# Reshaping an antibody interface around the tail of ThiS

The last residue of ThiS, a sulfur carrier protein from Bacillota, is a glycine at the tip of a glycine-rich tail. With no side chains to offer, such a tip has to be recognized through its backbone. Beside it lie a hydrophobic patch and several polar and charged residues.

The target sequence is: MIVNGKEKKQETPISLTEFLTREGYDGQRVAVEKNGEIIPRAKHPDIQLSDIDTLEIVHFVGGG

The starting antibody Fv is: VH: QVQLVQSGAEVKKPGASVKVSCKASGYTSTDYFIHWVRQAPGQGLEWMGWIRPNNGETNYAQKVQGRVTMTADTSTSTAYMDLRSLRSDDTAVYYCARIWFGDGESVWGQGTTVTVSS VL: DIVMTQTPLSLSVTPGQPASISCKSSQSLELIRGLYLLYWYLQKPGQPPQLLIYEASKRASGVPDRFSGSGSGTDFTLKISRVEAEDVGIYYCMQFLQTPLTFGQGTKVEIK

This is the structural model for those sequences.
Amino acid sequence: MIVNGKEKKQETPISLTEFLTREGYDGQRVAVEKNGEIIPRAKHPDIQLSDIDTLEIVHFVGGG
Amino acid sequence: QVQLVQSGAEVKKPGASVKVSCKASGYTSTDYFIHWVRQAPGQGLEWMGWIRPNNGETNYAQKVQGRVTMTADTSTSTAYMDLRSLRSDDTAVYYCARIWFGDGESVWGQGTTVTVSS
Amino acid sequence: DIVMTQTPLSLSVTPGQPASISCKSSQSLELIRGLYLLYWYLQKPGQPPQLLIYEASKRASGVPDRFSGSGSGTDFTLKISRVEAEDVGIYYCMQFLQTPLTFGQGTKVEIK
Repeated sequence: MIVNGKEKKQETPISLTEFLTREGYDGQRVAVEKNGEIIPRAKHPDIQLSDIDTLEIVHFVGGG
Repeated sequence: QVQLVQSGAEVKKPGASVKVSCKASGYTSTDYFIHWVRQAPGQGLEWMGWIRPNNGETNYAQKVQGRVTMTADTSTSTAYMDLRSLRSDDTAVYYCARIWFGDGESVWGQGTTVTVSS
Repeated sequence: DIVMTQTPLSLSVTPGQPASISCKSSQSLELIRGLYLLYWYLQKPGQPPQLLIYEASKRASGVPDRFSGSGSGTDFTLKISRVEAEDVGIYYCMQFLQTPLTFGQGTKVEIK
């Protein structure tokens, strides 16, 4: 799996919510792009990540 | 589904304080922010700040910094905005709102009219 | 602070005719590629603001398709293809990119 341009191994499926929590991201303050698509926050628990995925995770200071 | 119900109208004298409540109901969602926005008579919308109820984190607009305290009680799903040292230019309708960018979430309370007059 | 400038501030429209409102920000509202944190609200008389458009161009749930949003960077437009009586009120743009959240001055839309 590629996260912000760096390789990160993910041997078993994990939800986006679990991944963000595990990696220390504040899910209320990030925008997530998975494989070129923006993932709405409401869908984070429903999105499964695997080792072939590419993520771009951006922090922002706006509404959250 | 989600509703925000605010406390009733208040009439205050200059120098007093007001505390507006914002109770969430119909709730099935996760960690969130409650924004406070006010609107003076005949004027536009002015953001006052937000609170994150789960951890009590706050961010205040500089114009009200030092006079505002935002709190939350997660056991009652209620957020509060306490504005102190009231002036006549604090006369406004005060809204609480739950806003999130990524799914078009925008839920507003009905508004609380605060009138500051001598 | 990001300054939001709306034009016009007032608009009188014959029913069934189009309307267009401009919102300009003092800096880009892009958070990530193609994602602009620009919102449009309608405040009807005596009501709280209601969301029409989020992320510059996405209609909120239940909003009629006569409302459309467009733009990028610093320049954004709300269009109403055919104004109806229920569309009267004050329209605000809002940026959600950074605190303090800021609104345009509002555009009052009325039927003539």

All structures and binding effects described here come from computational prediction, and none has been measured at the bench. Numbering runs sequentially along each chain. Antibody residues carry the label VH or VL, and unlabelled residues belong to ThiS. Each candidate is compared with the parent sequence, meaning the best design so far.

## Arg29 and the glycine tail

The first candidate carries VH E57Y, replacing a CDR-H2 glutamate that forms a salt bridge with Arg29. Predicted binding is reduced. The candidate cannot be placed reliably on the target, so its contacts are unknown, but losing the negative charge opposite an arginine is a plausible cause.

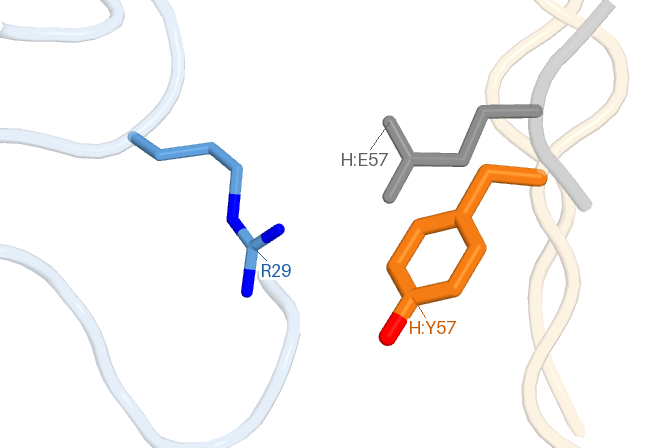
VH E57Y is shown beside Arg29, with the old side chain in gray, the new one in orange and the target in blue. Here and below, any dashes link polar atoms that lie close in one sampled model; the description keeps to bonds found in a majority of the models.

In CDR-L3, VL Phe96 rests against Gly63 and shares a backbone-to-backbone hydrogen bond with it. VL F96L scores about level with the parent sequence. Its modelled geometry is too uncertain to interpret, although a backbone bond would not in principle need an aromatic ring. Level candidates like this one are not carried forward.

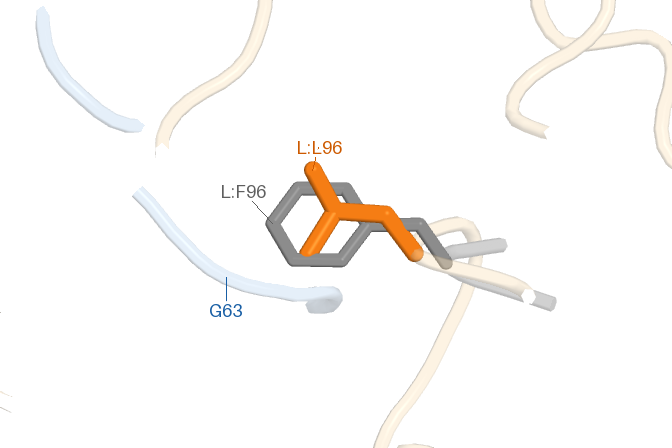
VL F96L is shown next to Gly63.

VH W50T exchanges a large CDR-H2 tryptophan, which lies against Arg29, for a small threonine. This candidate ranks lower. No dependable arrangement of the complex emerges, but threonine probably cannot supply the broad contact surface of an indole ring.

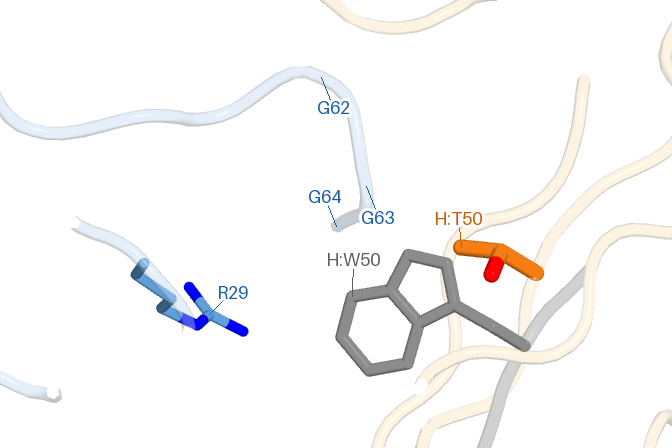
VH W50T appears with Arg29, Gly62, Gly63 and Gly64.

VL L97I alters a CDR-L3 leucine that only grazes Phe60, Val61 and Gly62. Predicted binding is essentially unchanged. Isoleucine brushes the same residues just as lightly, which suggests that branching matters little with so little contact.

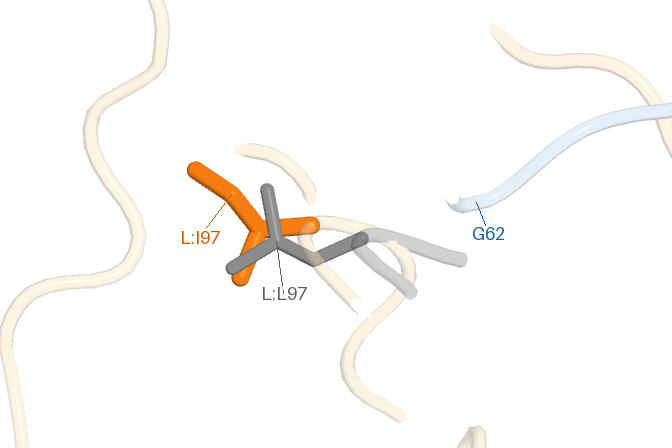
VL L97I is drawn near Gly62.

VL F96Y adds a hydroxyl to the phenylalanine that sits against Gly63. The ranking holds steady. Tyrosine keeps the packing and the backbone bond, and it adds a hydrogen bond to the Gly63 backbone. The new bond may only repay the cost of taking the hydroxyl out of water.

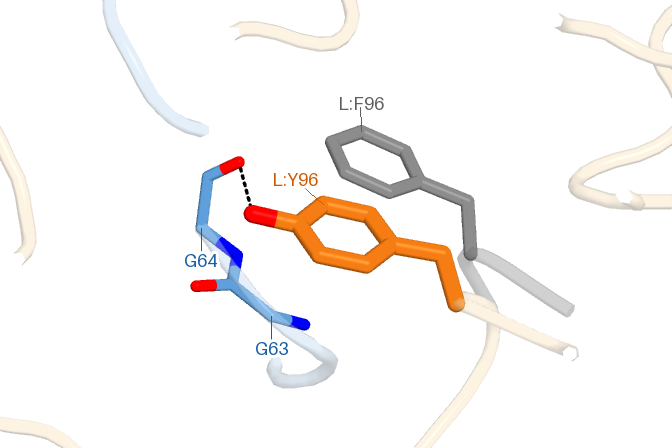
VL F96Y is shown with Gly63 and Gly64.

## The hydrophobic patch and its charged border

VH Phe101, in CDR-H3, contacts Ala31 and Phe60. With VH F101L, predicted affinity increases, and this candidate becomes the parent sequence. The antibody shifts on the target, and leucine reaches Ile38 as well as Ala31 and Phe60. Neighbouring VH Trp100 leaves Gln28, Arg41 and Phe60 to settle against Ala42. A compact aliphatic side chain seems to fit this patch more comfortably than a ring, though the rearrangement may also contribute.

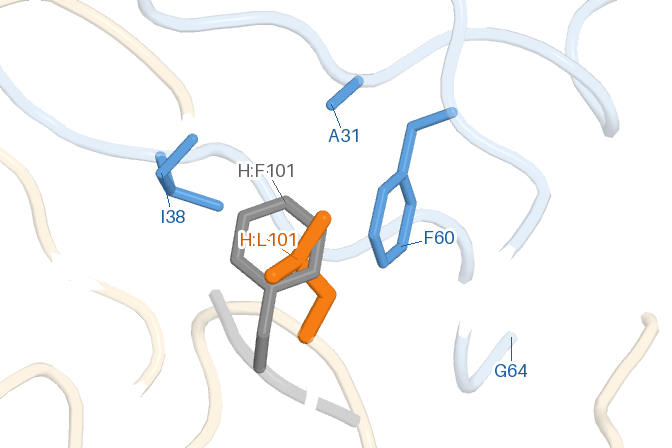
VH F101L is shown among Ala31, Ile38, Phe60 and Gly64, with the old binder laid onto the new pose.

VH E57D keeps the charge of the glutamate paired with Arg29 but shortens it by a methylene group. The result is a predicted loss, and the structure is too uncertain to assign contacts. Since tyrosine also ranks below glutamate, the position appears to need both charge and reach.

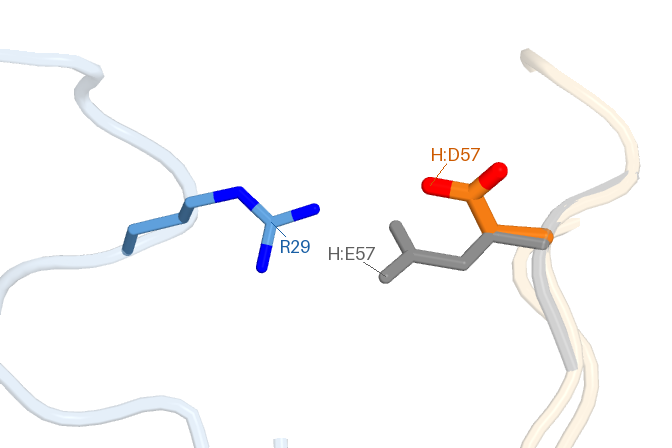
VH E57D appears beside Arg29, with the variant laid onto the earlier design's pose.

## Around Arg41 and Ala42

VH F33N puts a small amide in place of a CDR-H1 phenylalanine that leans on the terminal Gly64. It scores far above the parent sequence and is carried forward. The asparagine hydrogen-bonds to Arg41 and to the backbone of Gly63. Nearby, VH Asp31 trades its packing against Gln28 for a salt bridge with Arg41, VH Trp50 meets Gly63, and VH Arg52 hydrogen-bonds to Gln28. The likely explanation is that an arginine and exposed backbone call for a polar partner, and that removing the ring lets neighbouring side chains engage.

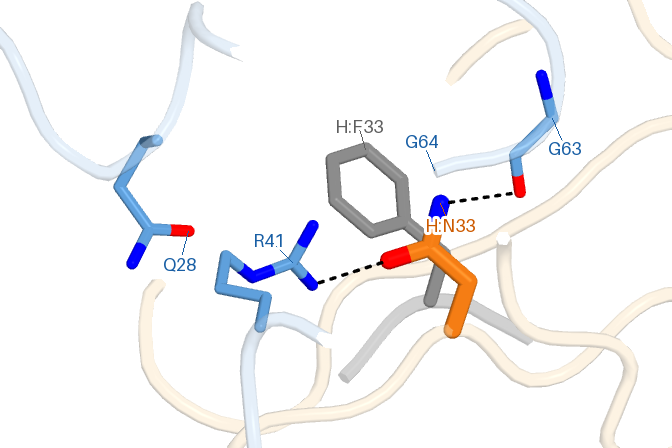
VH F33N is drawn with Gln28, Arg41, Gly63 and Gly64.

VH D31Q neutralizes and lengthens the CDR-H1 aspartate that now lies against Arg41 and pairs with its charge. Predicted affinity decreases sharply. Glutamine makes only glancing contact with Gln28 and Arg41. The hydrogen bonds from VH Asn33 to Arg41 and from VH Arg52 to Gln28 disappear, as does a contact between VL Ile32 and Glu56. The salt bridge therefore seems to support a wider polar network.

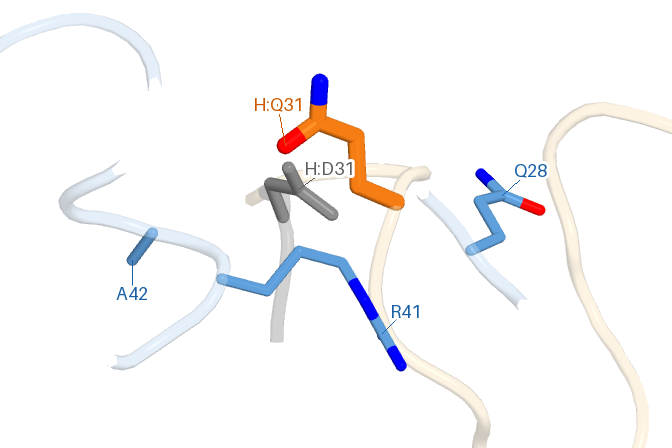
VH D31Q is shown near Gln28, Arg41 and Ala42.

In CDR-H3, VH W100E replaces the tryptophan resting on Ala42. Predicted binding is improved, and the substitution joins the parent sequence. Glutamate lies against Pro40 and hydrogen-bonds to the backbone of Ala42. The gain comes even though Gly64 loses a backbone hydrogen bond with VH Leu101 and its contact with VL Phe96. A carboxylate may suit this spot because backbone NH groups are often exposed at the start of a helix.

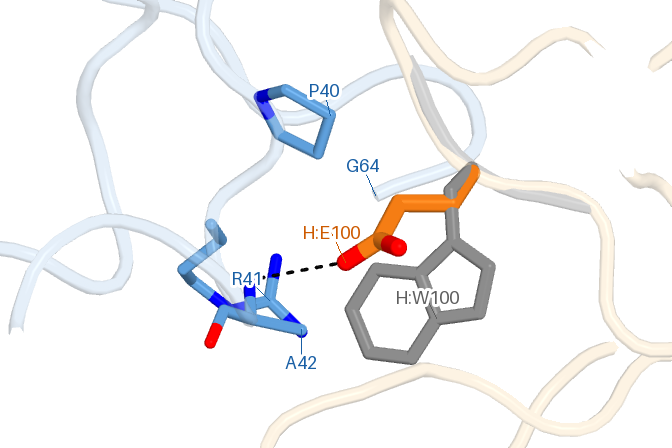
VH W100E appears with Pro40, Arg41, Ala42 and Gly64.

VH N33F restores the original phenylalanine in this new background, removing the amide that bonds to Arg41 and Gly63. The candidate ranks lower. The ring returns to Gly64, while the VH Asp31 salt bridge is lost, along with the packing of VH Trp50 against Gly63 and of VH Glu100 against Pro40. This supports the idea that asparagine helps its neighbours as well as making bonds of its own.

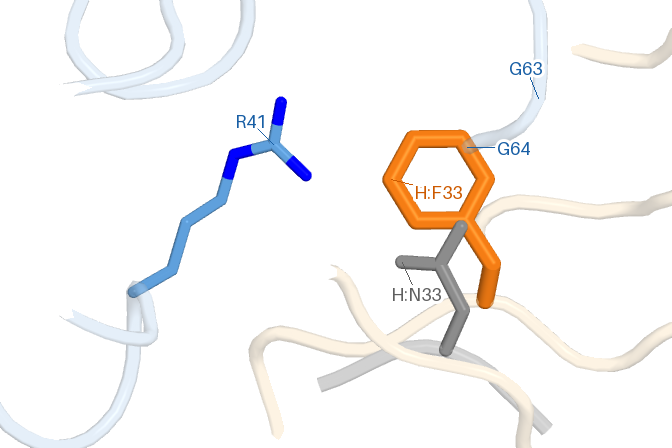
VH N33F is drawn beside Arg41, Gly63 and Gly64.

## The residues lining the tail

In the current parent sequence, VH Trp50 lies along Val61 and Gly63 and hydrogen-bonds to the Gly62 backbone. Substituting it in VH W50I brings a predicted loss. Isoleucine scarcely reaches Gly63 and Gly64. VH Asp31 also gives up its bonds to Gln28 and Arg41, and it now touches Ala42, as does VH Tyr32. With threonine and isoleucine both falling short, the size of the indole, and perhaps its NH group, appears to matter.

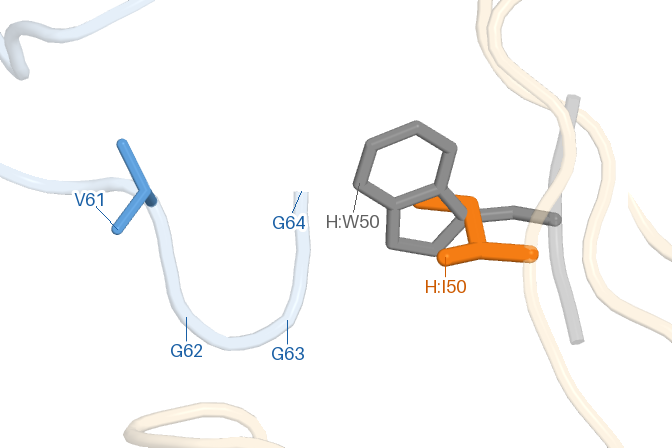
VH W50I is shown along Val61, Gly62, Gly63 and Gly64.

VH I99L changes a CDR-H3 isoleucine that has only marginal contact with Gly63. Predicted affinity stays about the same. Leucine is similarly remote, which probably explains the tolerance, and a contact between VL Glu55 and Ile38 disappears at no evident cost.

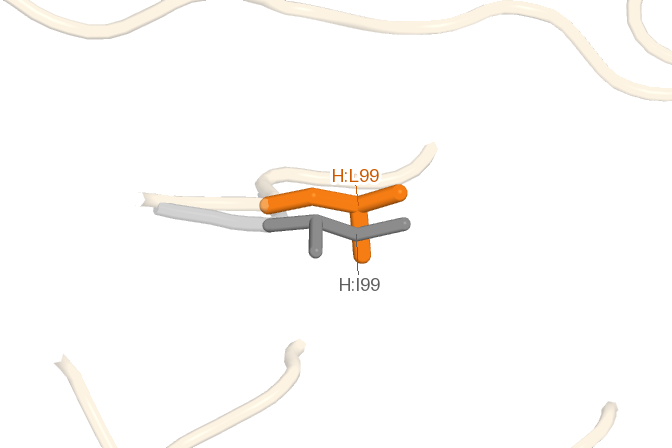
VH I99L is shown with no target residue close enough to be drawn.

## The strand surface and Ile38

VL Leu31, in CDR-L1, covers Val58 and Phe60. VL L31I ranks alongside the parent sequence. Isoleucine covers the same residues, so either aliphatic shape seems adequate. Elsewhere, VL Leu35 gains contact with Glu33, and VH Glu100 loses its contacts with Pro40 and Ala42. That loss carries no net penalty, a hint that these contacts may not fully explain the benefit of the glutamate.

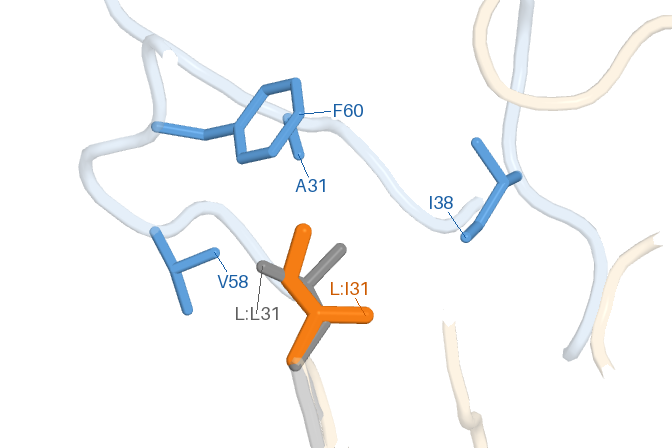
VL L31I appears among Ala31, Ile38, Val58 and Phe60.

VH L101F puts the starting ring back where leucine touches Ala31, Ile38 and Phe60. Predicted binding is reduced. Phenylalanine keeps those partners and adds Arg41 and Gly64, while VH Asn33 and VH Arg52 gain hydrogen bonds to the Gly64 backbone. However, Arg41 loses its bonds to VH Asp31 and VH Asn33. Extra contacts do not guarantee a gain: leucine ranks higher in both backgrounds, probably because the bulkier ring changes how surrounding residues meet the target.

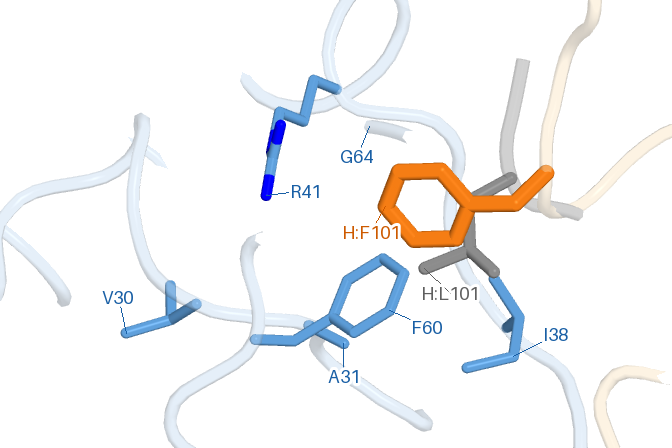
VH L101F is drawn with Val30, Ala31, Ile38, Arg41, Phe60 and Gly64.

VL L35M places a longer, more flexible side chain at a CDR-L1 position that touches Ile38. There is no appreciable change in predicted binding. Methionine reaches both Ile38 and Glu33, VH Asp31 gains a backbone hydrogen bond with Ala42, and VL Glu55 loses contact with Ile38. These small exchanges may cancel out.

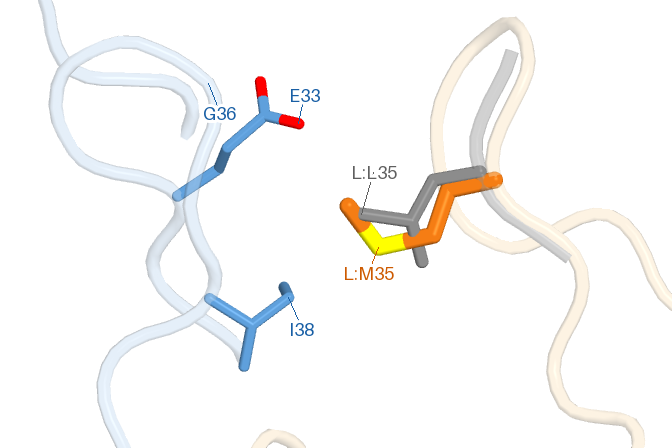
VL L35M is shown near Glu33, Gly36 and Ile38.

## Between Gln28 and Arg41

VH Arg52, in CDR-H2, lies against Gln28 and hydrogen-bonds to its side chain and backbone, but it also sits near the like charges of Arg29 and Arg41. VH R52Y scores about the same as the parent sequence. Tyrosine rests against Gln28 and Arg41. VH Asp31 lets go of both residues and joins VH Tyr32 against Ala42, while VH Glu100 forms a salt bridge with Arg41. Reduced repulsion and the replacement salt bridge plausibly offset the lost bonds.

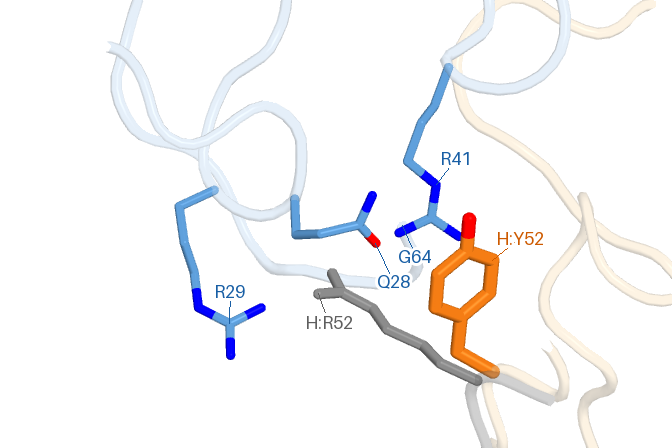
VH R52Y appears with Gln28, Arg29, Arg41 and Gly64.

VH N33W introduces a tryptophan where asparagine links Arg41 to the Gly63 backbone. This candidate scores far below the parent sequence. The indole presses against Arg41 and Gly64 without making those hydrogen bonds. VH Asp31 loses its salt bridge, and VH Trp50 loses contact with Gly63. As with phenylalanine, a bulky ring seems to disrupt a site suited to a small polar group.

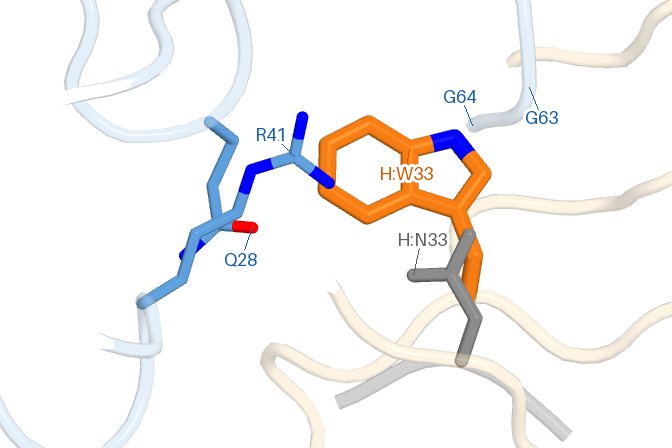
VH N33W is drawn with Gln28, Arg41, Gly63 and Gly64.

## The interface as a whole

The best design carries VH F33N/W100E/F101L with an unchanged VL. Its predicted binding is far better than that of the starting antibody, and its interface is modelled with confidence.

Its sequence is: VH: QVQLVQSGAEVKKPGASVKVSCKASGYTSTDYNIHWVRQAPGQGLEWMGWIRPNNGETNYAQKVQGRVTMTADTSTSTAYMDLRSLRSDDTAVYYCARIELGDGESVWGQGTTVTVSS VL: DIVMTQTPLSLSVTPGQPASISCKSSQSLELIRGLYLLYWYLQKPGQPPQLLIYEASKRASGVPDRFSGSGSGTDFTLKISRVEAEDVGIYYCMQFLQTPLTFGQGTKVEIK

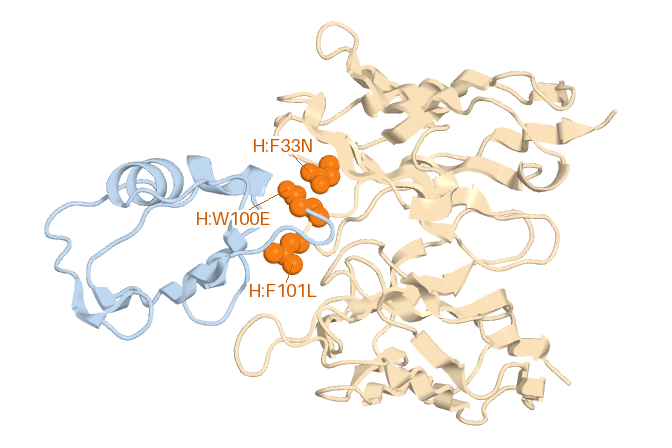
The whole final complex is shown with ThiS in pale blue, the antibody in pale orange and the side chains that differ from the start as orange spheres.

The predictions favor a binder that meets the arginines of this site with well-placed acids: aspartate at VH 31 for Arg41, and the longer glutamate at VH 57 for Arg29. They also prefer glutamate to tryptophan at VH 100, beside Pro40 and Ala42. The glycine tail is best held through its backbone, by a small polar asparagine at VH 33 and a broad tryptophan at VH 50, with further hydrogen bonds from VH His35 and the backbone of VL Phe96.

On the hydrophobic patch of Ala31, Ile38, Val58 and Phe60, the predictions favor leucine at VH 101, alongside the aliphatic residues of CDR-L1. Conservative substitutions at VL 31, 35, 96 and 97 and at VH 99 make little difference, as does tyrosine at VH 52. The changes they disfavor are aromatic bulk at VH 33 or VH 101, a smaller side chain at VH 50, a neutral residue at VH 31, and a neutral or shorter one at VH 57.